Client: My target is a DinB family protein from Pedobacter: MNNQATDKIIEDTRIIRERFVELVDGLTIEQLNRIPAGFANNIAWNFGHIVISQQTLCYDRGGFKGVIDPAFIPKYARGSKPEGFISAVEIGELKQLAFSLTDRLATDLENGYFQGFQPFVTLFGMQVRNAAEAAAYSISHDHLHLGYAMAQRKIVR

The starting binder is this nanobody: EVQLQASGGGLVQAGGSLRLSCAASGSDFSDYSRAWYRQSPGKERELVAKSFGGYTDYADSVKGRFTISNDAAKNTVDLQMNSLKPEDTAVYYCNALRSPLLRPSGGKQNVWGQGTQVTVSS

Predicted complex (target, then binder):
Amino acid sequence: MNNQATDKIIEDTRIIRERFVELVDGLTIEQLNRIPAGFANNIAWNFGHIVISQQTLCYDRGGFKGVIDPAFIPKYARGSKPEGFISAVEIGELKQLAFSLTDRLATDLENGYFQGFQPFVTLFGMQVRNAAEAAAYSISHDHLHLGYAMAQRKIVR
Amino acid sequence: EVQLQASGGGLVQAGGSLRLSCAASGSDFSDYSRAWYRQSPGKERELVAKSFGGYTDYADSVKGRFTISNDAAKNTVDLQMNSLKPEDTAVYYCNALRSPLLRPSGGKQNVWGQGTQVTVSS
């Protein structure tokens, strides 16, 4: 029963990440790094942000260690902005991690890894009581940033 | 530590198919991307296909003809090569790479297998 709900969350995450990757692949590395007028960040940052945020929302905020090197979390964390050029190599790494980290999350959800998950409240006031709810919220978060990146694309194209 | 063994190369006529296989041994493969590269005489080694966590990426020259796939039970990554062309003639290498964005693990970050020759006759 929980496996069907978890499968849906993971399936939808892969779909939205495929759409973001299509947006990223349709632009040059220069366009991905351009900060459009009226914005504080760029498409490259927003893509890295969703990849990192799934880890922080599902693991770190719940009291668990994610697999992302902590040295990279501040680069893409909420409230940060690009402080330099994000390379095509790093974009390629993020594209791979977008899916491999989703698979790791699926495994950890299925195996009961998140015993003792620490509830938290999101920026928009939503209660997150367990890791499955964090994963579901991460889908909404991915959509928000994809929409933001689509607006940026209209300017940098 | 991860060790890679490539196999499946050979001679095939243009239009034919081959399946390359790369077996991993020594440790868990789950944190590594897996890729196939190739090198023709006088050219630089080039990426052919890469797979990590269900994500796949292909060189433009092989899209629609080659398919990378993983077999978790056999701990292999395979490259199915269809509609082969003489231009596909090369030594093919498998590669496993652990992302530098992940926490350090202590194992080798970048691992290469021995090459396997693919020759496509016209």

Where does it sit?

Consultant: Mainly against a target helix around Glu93, Gln96 and Leu97, and a neighbouring loop around Val67. The nanobody's CDR2 leans on the helix, CDR3 spans helix and loop, and CDR1 adds a salt bridge. Numbering is sequential along each chain, not an antibody scheme. All structures and binding effects here are computed predictions, not laboratory measurements.

Client: Take that nanobody as the baseline, to be replaced whenever a variant beats it. What does the substitution K50T do?

Consultant: It is predicted to bind worse. Lys50 in CDR2 rests against the target's Gln96, which the shorter threonine hardly reaches, and binder Tyr55 also loses contact with target Lys95. Lysine's length probably helps seat CDR2, and it stays.

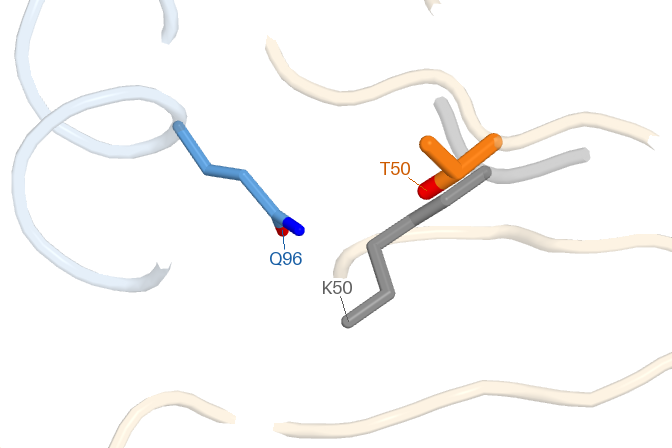
K50T beside target Gln96, with the old side chain gray, the new one orange and the target blue. In every panel, a dashed line is a polar contact in that particular model; the description keeps to bonds found in a majority of the models.

Client: What about S99Y?

Consultant: That variant is predicted to bind far worse. Ser99 in CDR3 hydrogen-bonds to target Glu93 and lies against target Leu97. With tyrosine, no reliable binding arrangement emerges, perhaps because the ring needs more room than the helix allows.

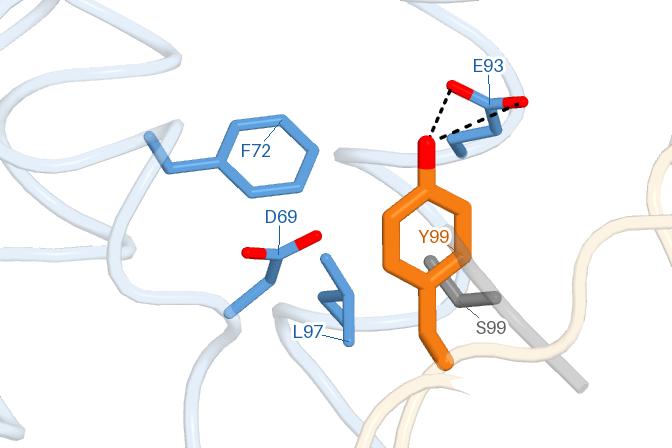
S99Y with target Asp69, Phe72, Glu93 and Leu97.

Client: And R103Y?

Consultant: Predicted binding is far worse. Arg103 in CDR3 hydrogen-bonds to the backbone of target Gly66, pairs backbone to backbone with target Val67, and rests on that valine and target Pro70. The tyrosine variant cannot be placed with confidence. A rigid ring may be unable to follow this loop as flexible arginine does.

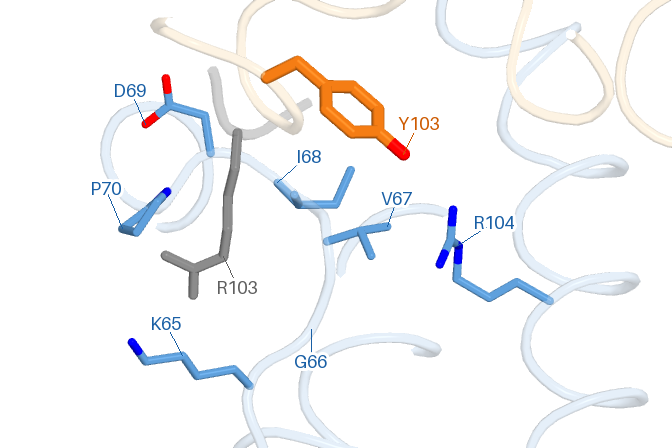
R103Y overlaid on the baseline pose, near target Lys65 to Pro70.

Client: How does S33L+Y55S+R103W fare?

Consultant: It is predicted to bind much worse, with no dependable complex. In the baseline, binder Ser33 only grazes target Gln96, binder Tyr55 covers the target's Lys95, Gln96 and Phe99, and binder Arg103 holds the target loop. Losing the tyrosine ring or the arginine could each hurt, but the effects cannot be separated.

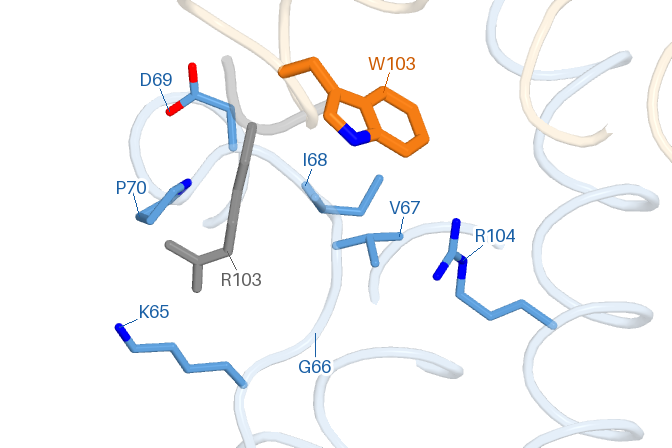
R103W overlaid on the baseline pose, beside target Lys65 to Pro70.

Client: What happens with F52I+S99H+L102F?

Consultant: This too is predicted to bind far worse. The binder's Phe52, Ser99 and Leu102 all touch target Leu97, with Leu102 also reaching target Val67. Reshaping them together may spoil the fit around that hydrophobic side chain, though the new placement is too uncertain to tell.

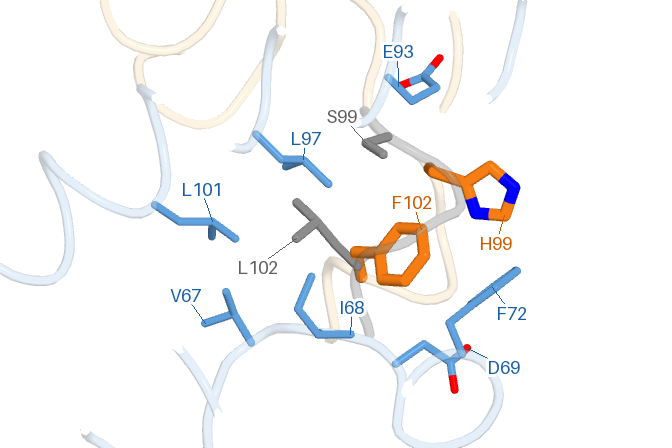
S99H+L102F overlaid on the baseline pose, with target Val67, Glu93 and Leu97.

Client: And D31S+F52R+S99T?

Consultant: Far worse binding is predicted, and no trustworthy pose appears. Binder Asp31 gives up the charge that pairs with target Arg104, while binder Phe52, lying on target Gln96, Leu97 and Ser100, becomes a cation. Threonine keeps a hydroxyl at binder position 99 but adds a branch. Any of these could contribute.

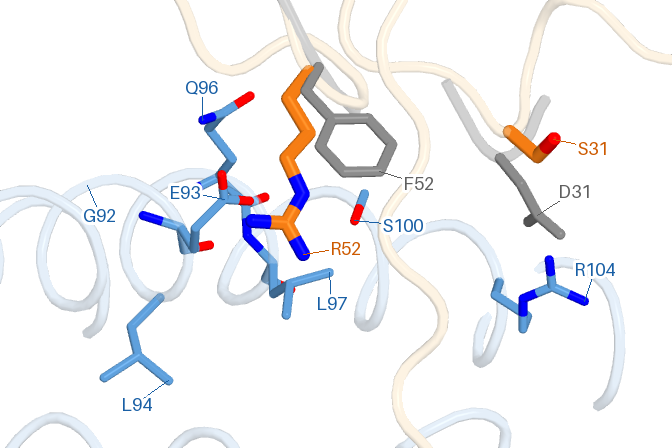
D31S+F52R overlaid on the baseline pose, with target Gln96, Leu97, Ser100 and Arg104.

Client: What does R103L do?

Consultant: It is predicted to bind far worse. Leucine could in principle pack against target Val67 and Pro70 as arginine does, yet the variant finds no convincing position. Hydrophobic bulk alone seems insufficient here.

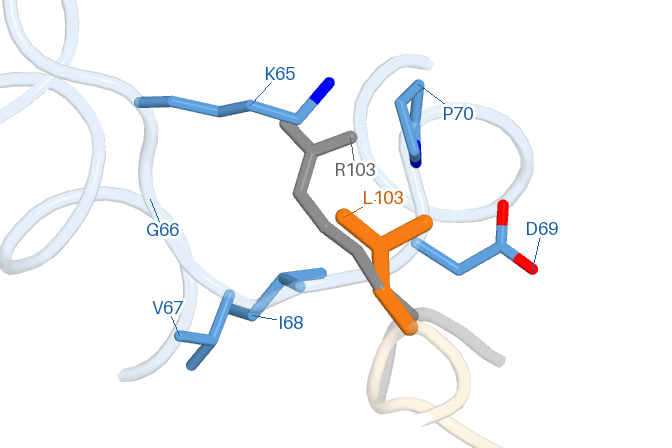
R103L beside target Lys65 to Pro70.

Client: How about D31Y+S99L+P104Y?

Consultant: The combination is predicted to bind much worse. It removes the binder groups that bond to target Arg104 and Glu93. It also replaces binder Pro104, which only brushes target Asp69 but may stiffen CDR3. The resulting complex is uncertain, and no single cause can be assigned.

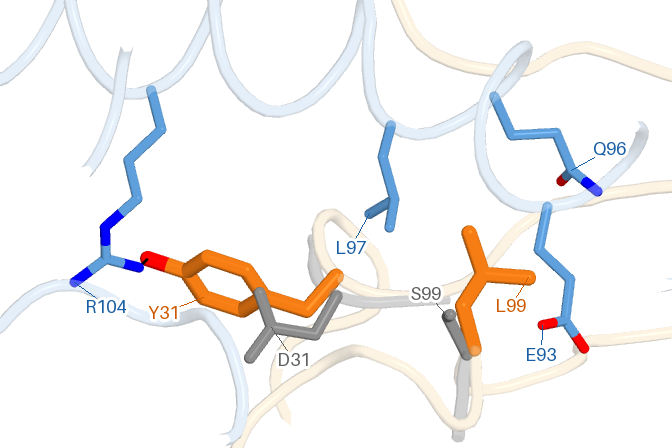
D31Y+S99L with target Glu93, Gln96, Leu97 and Arg104.

Client: And S33N+F52W+Y55S?

Consultant: This one is predicted to bind worse. The binder gains hydrogen bonds from Asn33 to target Glu93, from Ser55 to target Lys95, and from the Ser30 backbone to target Gln96. However, its Trp52 sits on target Ala88, Val89 and Gly92, away from phenylalanine's patch around target Leu97. Binder Lys50 leaves target Gln96, and binder Gly53 loses its backbone bond to target Arg14. The new polar contacts apparently fail to repay the losses, so the starting nanobody remains the baseline.

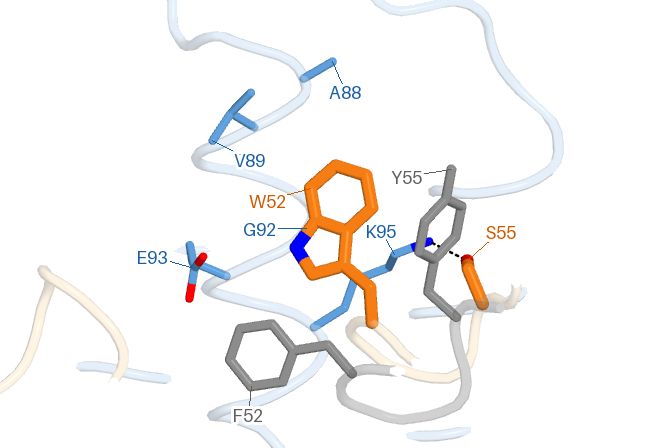
F52W+Y55S near target Ala88, Val89, Gly92 and Lys95, with the baseline overlaid on the new pose.

Client: What about F52A+Y55R+L97F?

Consultant: It is predicted to bind better and becomes the baseline. Binder Arg55 keeps tyrosine's contact with target Phe99 and adds a salt bridge to target Glu18. Binder Ala52 retains only target Gln96 from phenylalanine's patch, and binder Phe97, like the leucine before it, just skims target Glu93. The binder's Lys50 and Arg103 stop packing against target Gln96 and Val67, respectively. The salt bridge may help, as may reduced bulk at position 52, but neither is isolated.

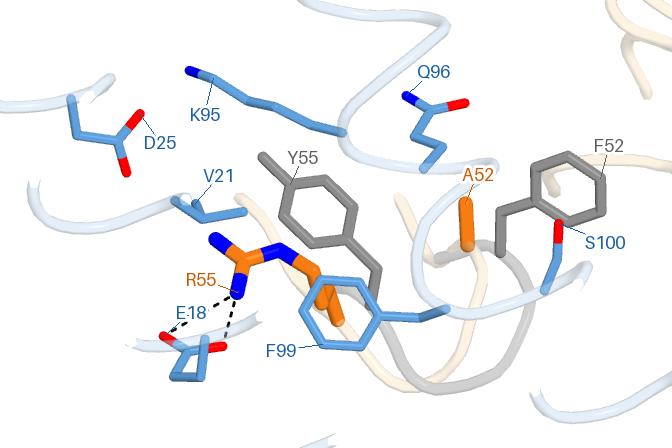
F52A+Y55R with target Glu18, Gln96 and Phe99.

Client: What does L101M do from there?

Consultant: Predicted binding is about the same. Either residue at this CDR3 position makes a backbone hydrogen bond with target Asp69 and nestles against target Phe72, Leu94 and Leu97. That hydrophobic patch seems to accept both similarly sized side chains. Leucine stays.

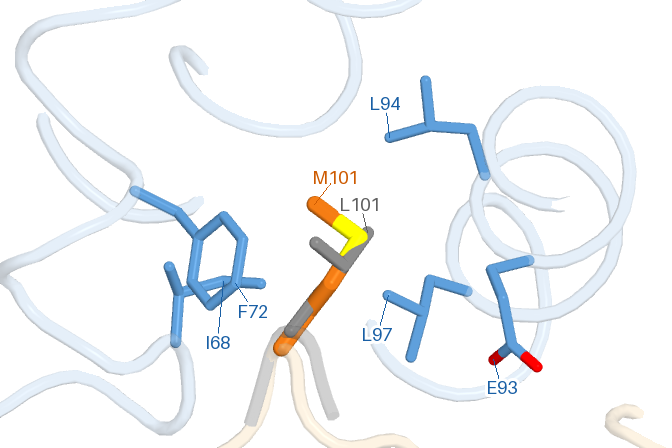
L101M among target Phe72, Leu94 and Leu97.

Client: And R103N?

Consultant: The variant is predicted to bind far worse. In this baseline, binder Arg103 lies against target Lys65 and Pro70, despite the lysine's like charge, and still bonds to the target backbone at Gly66 and Val67. Asparagine gives no reliable pose. It can donate hydrogen bonds but probably lacks the reach.

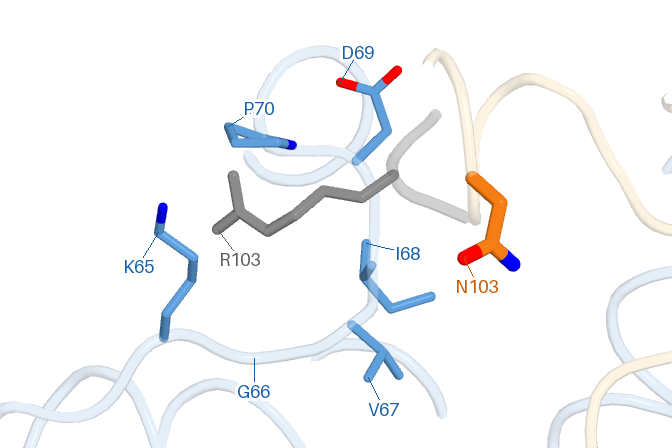
R103N overlaid on the baseline pose, near target Lys65 to Pro70.

Client: How does R103M compare?

Consultant: It is also predicted to bind far worse than the baseline. Methionine is long and flexible and avoids repelling target Lys65, yet its complex is uncertain. Taken with the other replacements, this suggests the target loop favors arginine's combination of reach and a hydrogen-bonding tip.

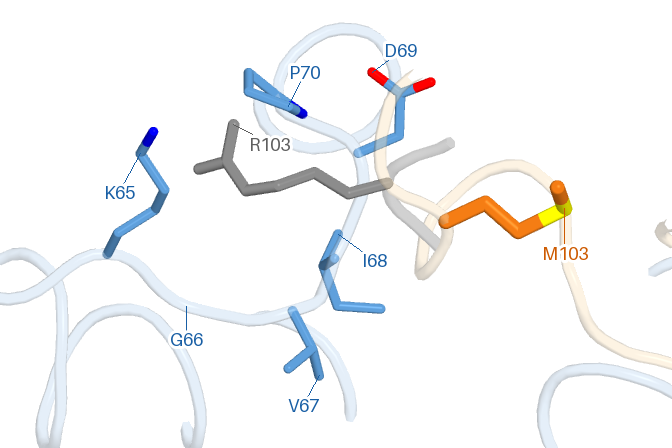
R103M overlaid on the baseline pose, beside target Lys65 to Pro70.

Client: What about S99K?

Consultant: Much worse binding is predicted. Lysine might look like a partner for target Glu93, but no credible arrangement replaces serine's hydrogen bond to it. As with tyrosine, size may be the obstacle.

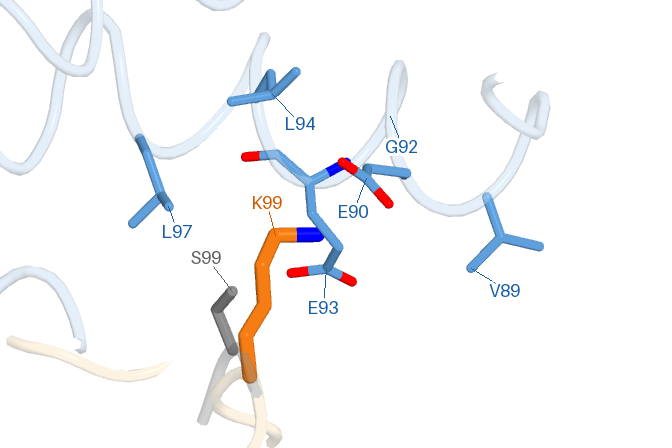
S99K overlaid on the baseline pose, with target Glu90, Glu93 and Leu97.

Client: And R55F?

Consultant: That is predicted to bind better, making it the new baseline. Binder position 55 gives up target Glu18 and Phe99, and the ring settles among target Val24, Leu32, Ala88, Ile91, Gly92 and Lys95. Binder Arg103 also regains its packing against target Val67. Burying phenylalanine in this largely nonpolar pocket plausibly outweighs the lost salt bridge.

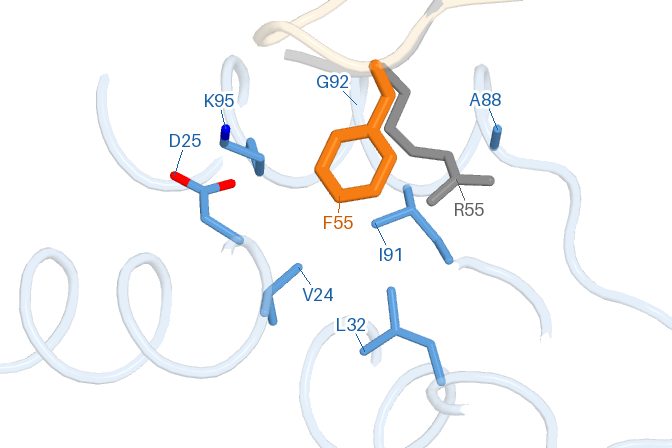
R55F among target Val24, Leu32, Ala88, Ile91, Gly92 and Lys95, with the earlier binder overlaid on the new pose.

Client: What does S99R do?

Consultant: It is predicted to bind far worse. Binder Ser99 now both bonds to and presses against target Glu93, whereas the arginine variant has no well-defined placement. An opposite charge again seems unable to compensate for bulk.

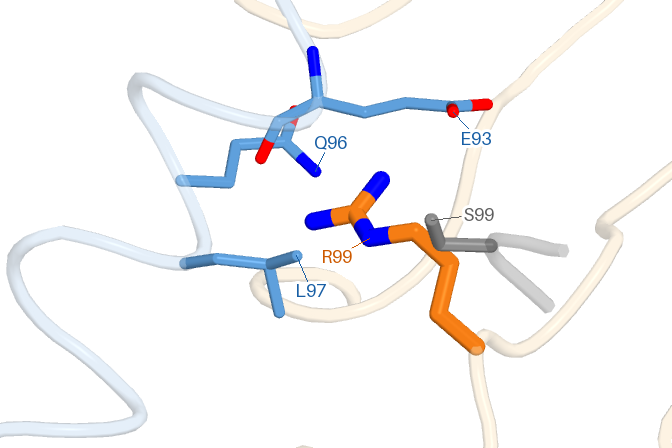
S99R overlaid on the baseline pose, with target Glu93, Gln96 and Leu97.

Client: How about D31P+S99K+R103I?

Consultant: Predicted binding is far worse, without a dependable pose. Proline removes the side chain of binder Asp31, which now hydrogen-bonds to target Ser100, and the other substitutions alter the binder's contacts with target Glu93 and the target loop. S99K alone is damaging on the preceding baseline, but its share here is unknown.

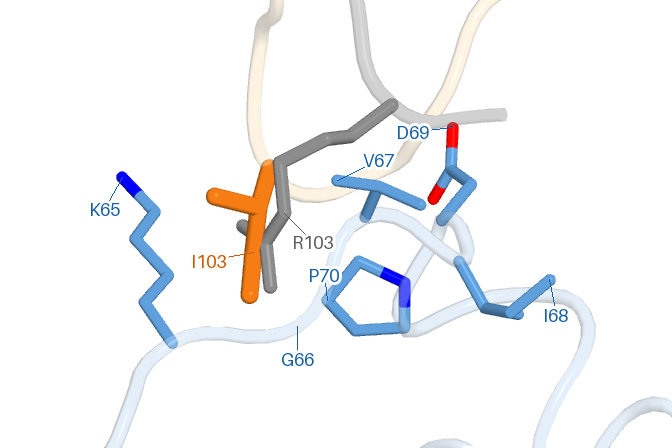
R103I overlaid on the baseline pose, near target Lys65 to Pro70.

Client: And F97Q?

Consultant: It is predicted to bind better and is carried forward. Neither phenylalanine nor glutamine at this CDR3 position touches the target consistently, so the contacts do not explain the gain.

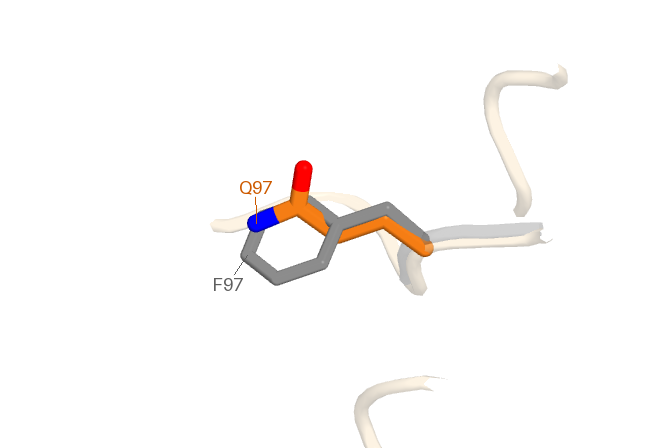
F97Q, with no target residue close enough to be drawn.

Client: Which design is best overall?

Consultant: The one carrying F52A+Y55F+L97Q relative to the start. It is predicted to bind far better than the starting nanobody, with a confidently modelled interface.

Its sequence is: EVQLQASGGGLVQAGGSLRLSCAASGSDFSDYSRAWYRQSPGKERELVAKSAGGFTDYADSVKGRFTISNDAAKNTVDLQMNSLKPEDTAVYYCNAQRSPLLRPSGGKQNVWGQGTQVTVSS

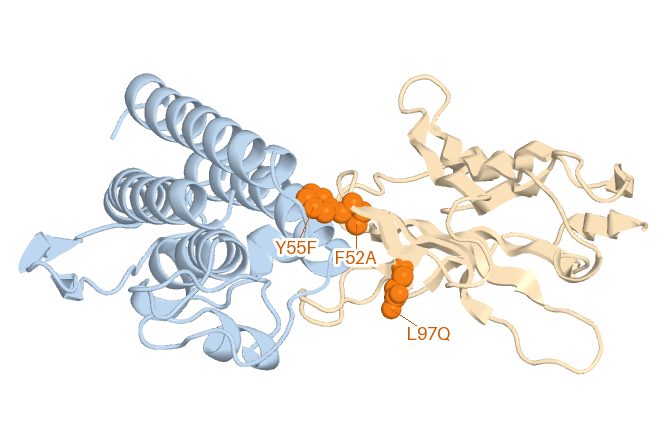
The whole final complex, with the target pale blue, the binder pale orange and the side chains of F52A+Y55F+L97Q as orange spheres.

Client: So what does this target want from a binder?

Consultant: In CDR3, the predictions favor small, polar Ser99 against target Glu93, and Arg103 along the target backbone at Gly66 and Val67. Between them, leucine or methionine suits binder position 101, facing target Phe72, Leu94 and Leu97, while binder Leu102 covers target Val67 and Leu97.

In CDR2, they favor phenylalanine at position 55, in the pocket lined by target Val24, Leu32 and Ile91. Small Ala52 accompanies it, against target Gly92 and Glu93, though its own contribution is never isolated. Binder Lys50 ends up on target Val89, binder Asp31 bonds to target Ser100, and the backbones of CDR1 and CDR2 bond to target Gln96. Glutamine is favored over phenylalanine at binder position 97, for unclear reasons.

Above all, the predictions argue against bulky residues at binder position 99 and against replacing Arg103, even where nearby target charges make such a substitution look attractive.